# Nanobody design against a GUN4 domain-containing protein

The target was a GUN4 domain-containing protein from Cyanobacteriota.

Target sequence: MSLSAPDSPSSATRPSNPSDPLSRLRSESPKNQLPLIRELASQGDSGLEVLMNFLLERKPESTPVEGRVYQSLMEANTPQTQDFLQTHFPTGVMALPTTDRVDYAPLQQLLGRQEFEAADKITSKLLCELAGAAAIARKWLYFTDVERFTEAELHTIDRLWRVYSEGKFGFSVQRDLWLGVGKNWDDLWPLIGWKNGNNWTRYPQEFIWNLSAPKGHLPLSNQLRGVRVMAALLNHPAWNQRG

Starting nanobody, numbered sequentially along the chain: QVQLQESGGGLVQAGGSLRLSCAASGNISGIKITGWYRQAPGKERELVASIDTKGYPDYADSVKGRFTISRDNAKNTVYLQMNSLKPEDTAVYYCAALKVTDYRVNFFTPGNVDYWGQGTQVTVSS

All structures and outcomes here came from structure prediction, not from lab measurements.

## 1. V100I

Binder V100, in CDR3, rested against target W140. According to the structural model, V100I greatly decreased binding. The variant had no reliable placement on the target, so the cause was unclear, though the extra methyl group may have crowded the site.

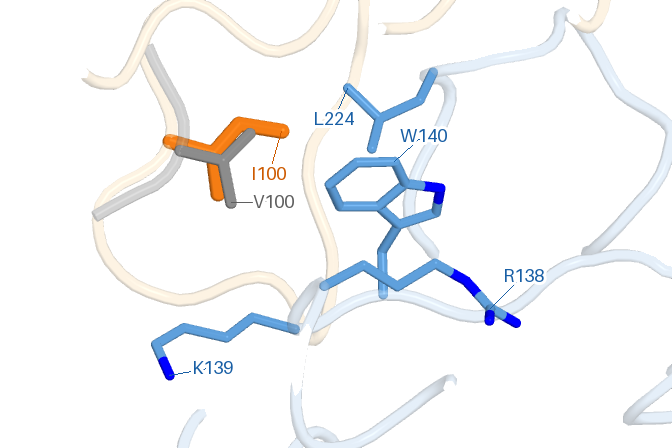
V100I laid onto the earlier pose near target W140, with the old side chain gray, the new one orange and target residues blue. The close-ups each come from a single predicted structure, whose polar contacts are dashed; the discussion ignores those that don't recur across predictions.

## 2. K54R

Binder K54, in CDR2, only grazed target Y142. With K54R, the binder was predicted to grip far more loosely than the working design, still the starting sequence. No trustworthy pose emerged, and so marginal a contact did not explain the loss.

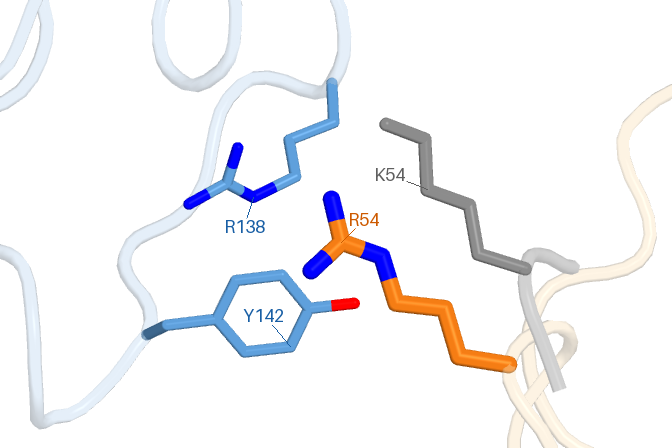
K54R with target R138 and Y142.

## 3. F108Y

Binder F108, in CDR3, lay against target L224. Set beside the working design, the F108Y variant was predicted to bind much more weakly. Its position was uncertain, but the added hydroxyl may have been costly to bury near a hydrophobic side chain.

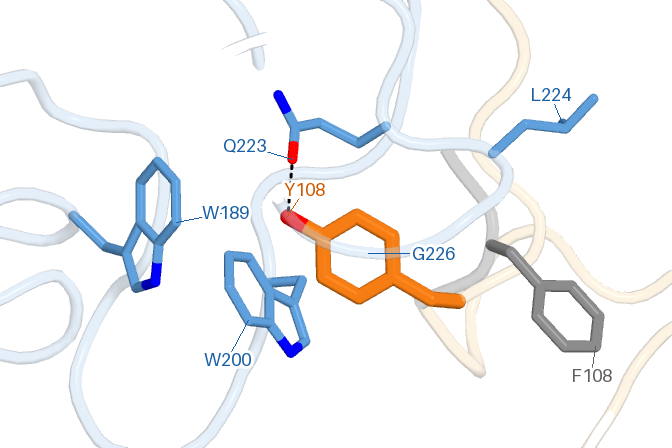
F108Y near target W200, Q223 and L224.

## 4. F107S and N112R

In the binder's CDR3, F107 nestled among target W194, F207, L220 and Q223. Binder N112 hydrogen-bonded to the backbone of target T201 and Y203 and touched R202. Versus the working design, F107S with N112R bound far worse in the prediction.

The model could not place the variant reliably. Serine would leave a hydrophobic pocket unfilled, and arginine would bring positive charge near target R202, so either change could have been responsible.

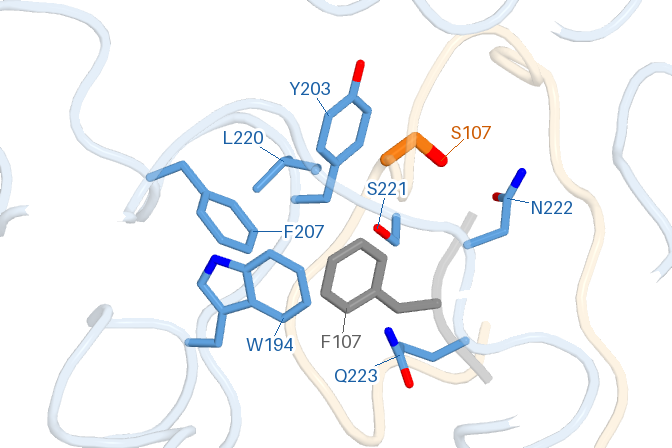
F107S laid onto the earlier pose among target W194, F207, L220 and Q223.

## 5. V105H

Binder V105, in CDR3, fitted against target loop residues L220, S221 and N222. The model indicated that V105H sharply decreased binding. It gave no dependable pose, but a larger, polar ring may have suited this spot less well than compact valine.

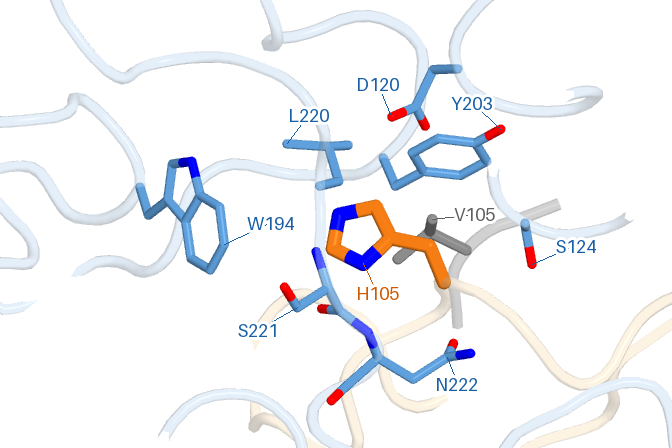
V105H laid onto the earlier pose beside target L220, S221 and N222.

## 6. K54R and V105I

Binder K54 brushed target Y142, and binder V105 met the target's L220–N222 stretch. Once K54R and V105I were made, the expected grip was far looser than the working design's. The pose was unresolved. K54R had caused a large predicted loss alone, so this step said little about isoleucine.

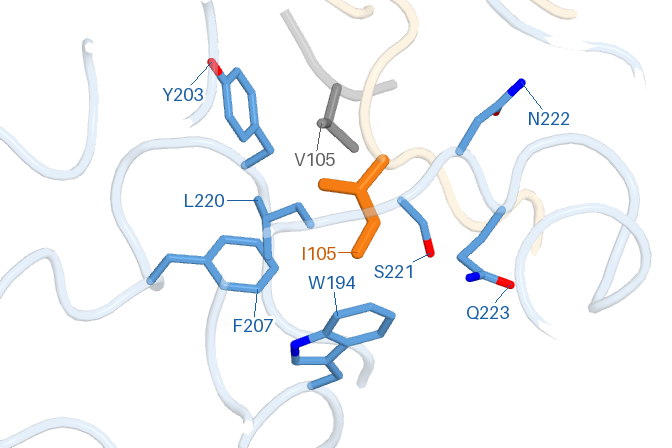
V105I near target L220, S221 and N222.

## 7. D58E

Binder D58, in CDR2, touched target R225 and formed a salt bridge with R228. Of the D58E variant and the working design, the variant was predicted to bind more weakly. Its placement was doubtful. Glutamate kept the charge, suggesting that the shorter reach of aspartate mattered.

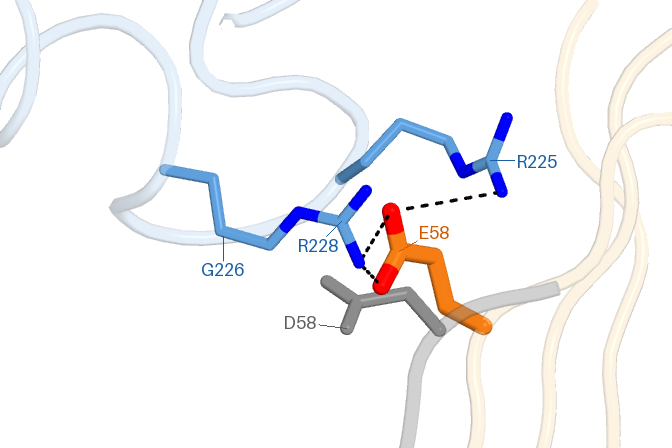
D58E with target R225 and R228.

## 8. D52W and F107L

Binder D52, in CDR2, hydrogen-bonded to target Y142, while binder F107 occupied the pocket by target F207. Against the working design, D52W with F107L was predicted to bind far worse. No convincing pose was found. Replacing a small acid with a bulky ring could have hurt, as could losing the aromatic at 107.

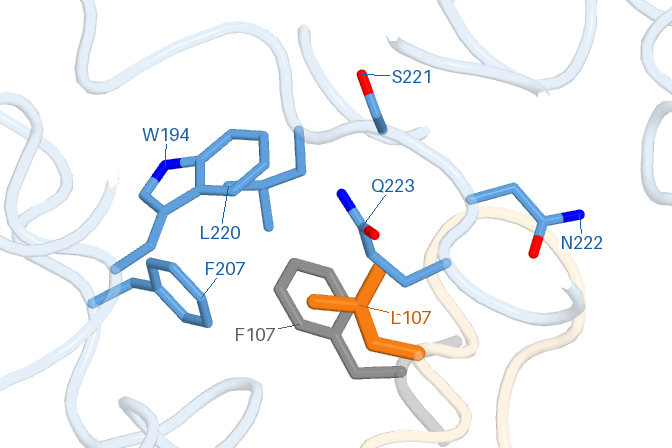
F107L among target W194, F207, L220 and Q223.

## 9. R104K and V105L

In the binder's CDR3, R104 leaned on target Y203, and V105 on target L220, S221 and N222. According to the model, R104K with V105L decreased binding, and the pose was uncertain. Every replacement tried for V105 was larger than valine, consistent with limited room, but only histidine was tested alone.

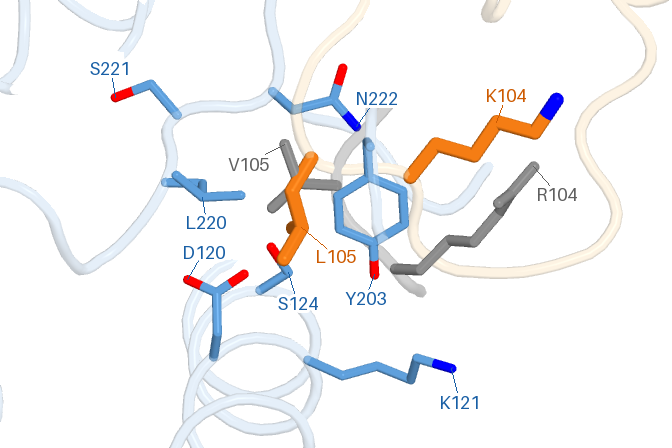
V105L and R104K near target K121, Y203 and L220.

## 10. D102T

Binder D102, in CDR3, formed a salt bridge with target K121. With D102T in place, the binder was expected to hold far more loosely than the working design. The model did not settle on a pose, but neutral threonine could not have kept the charge pair, a likely reason for the loss.

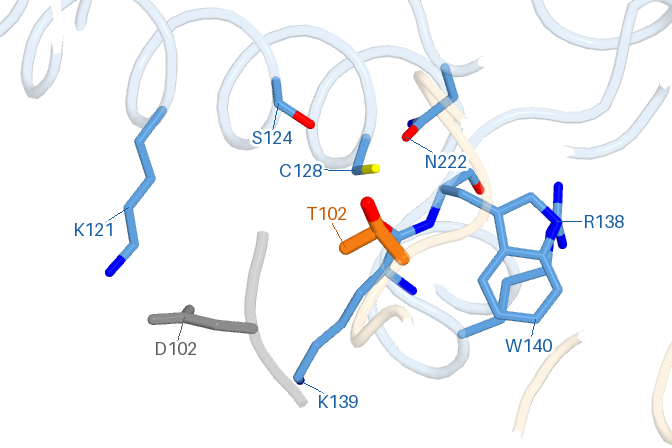
D102T laid onto the earlier pose near target K121.

## 11. R104E and N106H

Binder R104 lay against target Y203. Binder N106, also in CDR3, shared a backbone-to-backbone hydrogen bond with target Q223 and touched L224. Compared with the working design, the R104E and N106H variant was predicted to bind more tightly, and both changes were carried forward.

E104 kept the Y203 contact and gained a salt bridge with target K121. H106 kept the asparagine's contacts and added a backbone hydrogen bond to target N222. Elsewhere, binder D58 paired with target R225, binder V100 reached L224, and binder K64 no longer sat close to the like-charged R228. Binder K32 and F107 lost contact with target W140 and W194, respectively.

An acid plausibly suited the neighborhood of K121 better than arginine had, but neither change was tested alone.

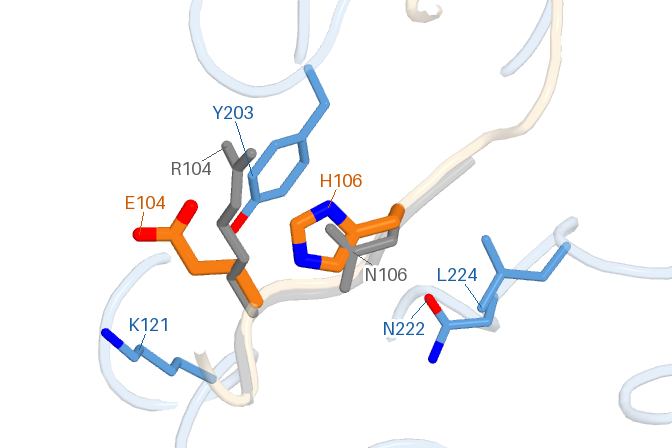
N106H and R104E with target K121, Y203, N222 and L224.

## 12. F107L

In the new working design, binder F107 contacted target Y203, F207 and Q223. Relative to that design, F107L bound far worse in the model.

Leucine kept only the Q223 contact, and binder H106 lost touch with target L224. The phenyl ring was probably needed to reach the target's aromatics, which also fitted the losses in steps 4 and 8.

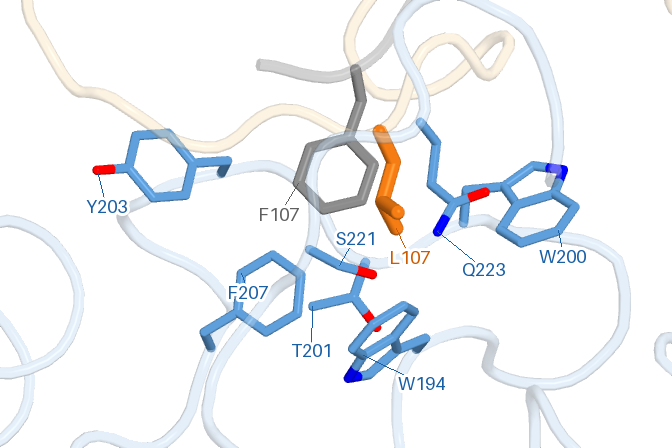
F107L near target Y203, F207 and Q223.

## 13. L98I

Binder L98, near the base of CDR3, sat against target L224. The structural model indicated that L98I greatly increased binding, and the change joined the working design.

I98 touched the same residue, so the contacts did not explain the gain. Its β-branched side chain may have steadied the base of the loop.

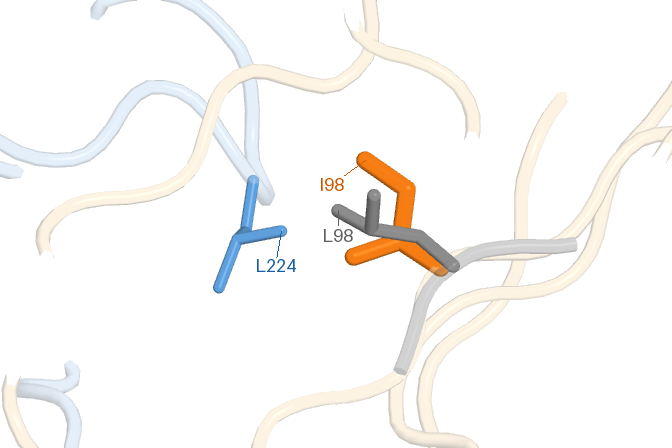
L98I beside target L224.

## 14. F108V

Binder F108 now made a backbone-to-backbone hydrogen bond with target Q223. Once F108V was made, the predicted grip was much looser than the working design's.

V108 kept that bond and added backbone bonding and contact with target L224. Binder framework residues Y37, E44 and L47 engaged target L224, K195 and R225, respectively. However, binder H106 lost its links to Q223 and L224, and binder D52 no longer rested on R225. Together with F108Y, this suggested that an unmodified phenyl ring helped position the loop, and that the added contacts did not compensate.

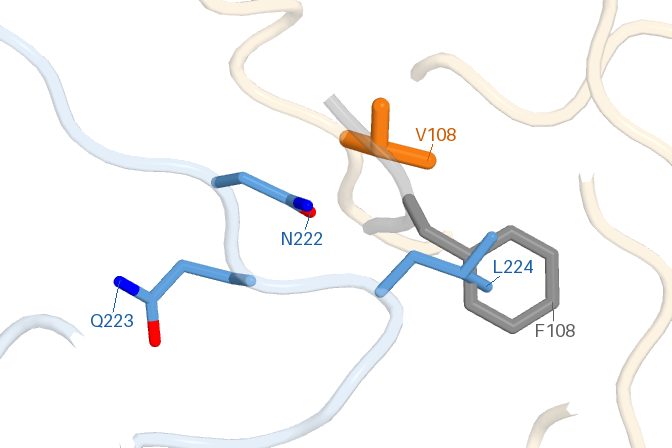
F108V near target N222, Q223 and L224, with the old binder laid onto the new pose.

## 15. N112H

Binder N112 hydrogen-bonded to the backbone of target T201 and Y203. Next to the working design, the N112H variant was computed to bind far more weakly.

Histidine kept the Y203 bond and touched target R202, but lost the T201 bond. Binder Y56 gained a backbone hydrogen bond to target R225, while binder V100 left K139 and binder F107 left Y203 and L220. The small amide probably fitted this backbone better than larger side chains did, consistent with step 4.

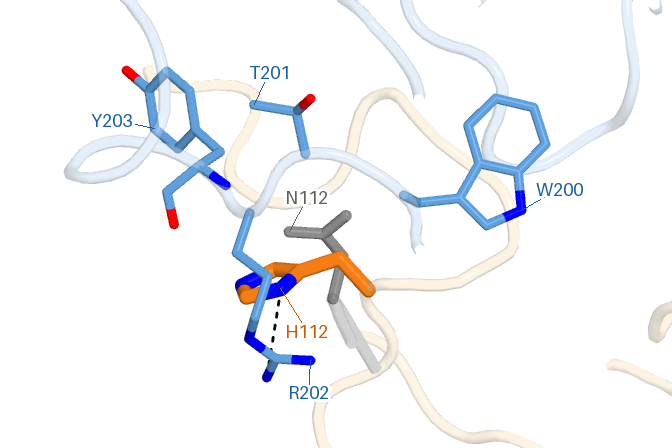
N112H with target T201, R202 and Y203.

## 16. D52E and P110A

Binder D52 hydrogen-bonded to target Y142 and lay against R225, forming a salt bridge. Binder P110, in CDR3, skimmed target W200. Versus the working design, D52E with P110A was predicted to bind far worse.

E52 kept both polar interactions but lost its close fit against R225, and A110 made no lasting contact. Binder V100 lost target K139, and binder F108 lost its bond to Q223. The longer acid or a loop loosened by removing proline could each have been the cause.

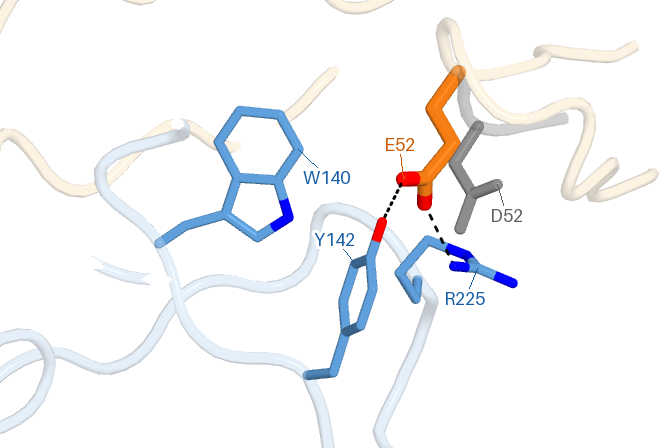
D52E with target W140, Y142 and R225.

## The final design

The best design carried L98I, R104E and N106H. It had a confidently modelled interface and was predicted to bind far better than the start.

Final sequence: QVQLQESGGGLVQAGGSLRLSCAASGNISGIKITGWYRQAPGKERELVASIDTKGYPDYADSVKGRFTISRDNAKNTVYLQMNSLKPEDTAVYYCAAIKVTDYEVHFFTPGNVDYWGQGTQVTVSS

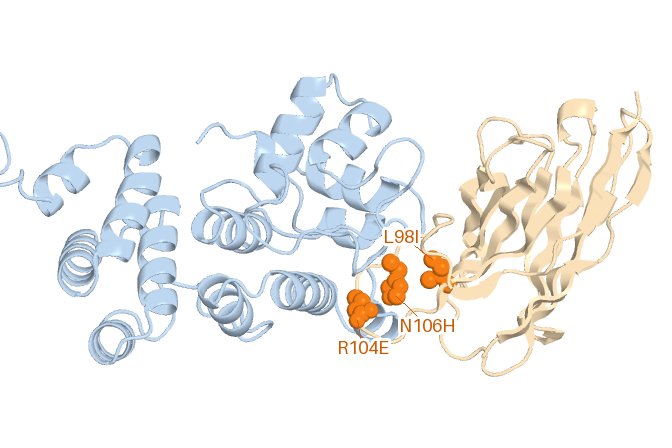
The final complex, with the target pale blue, the binder pale orange and the changed side chains as orange spheres.

## What the predictions favored

CDR3 carried most of the modelled interface. The predictions favored phenylalanine at binder positions 107 and 108, valine at 100 and 105, isoleucine at 98 beside target L224, and asparagine at 112 against the target backbone. Binder Y103, never varied, lay along target S124, K125 and C128.

Acids suited the target's basic residues: binder D102 by K121, and D52 and D58 by R225, with D58 also reaching R228. E104 and H106 were favored as a pair, although the final model showed E104 touching target K121 without a salt bridge.

The predictions argued against shrinking either phenylalanine, enlarging V100, V105 or N112, and removing the charge at 102. Even the conservative K54R, D58E and F108Y lowered predicted binding, so similar chemistry was no guarantee of a similar fit.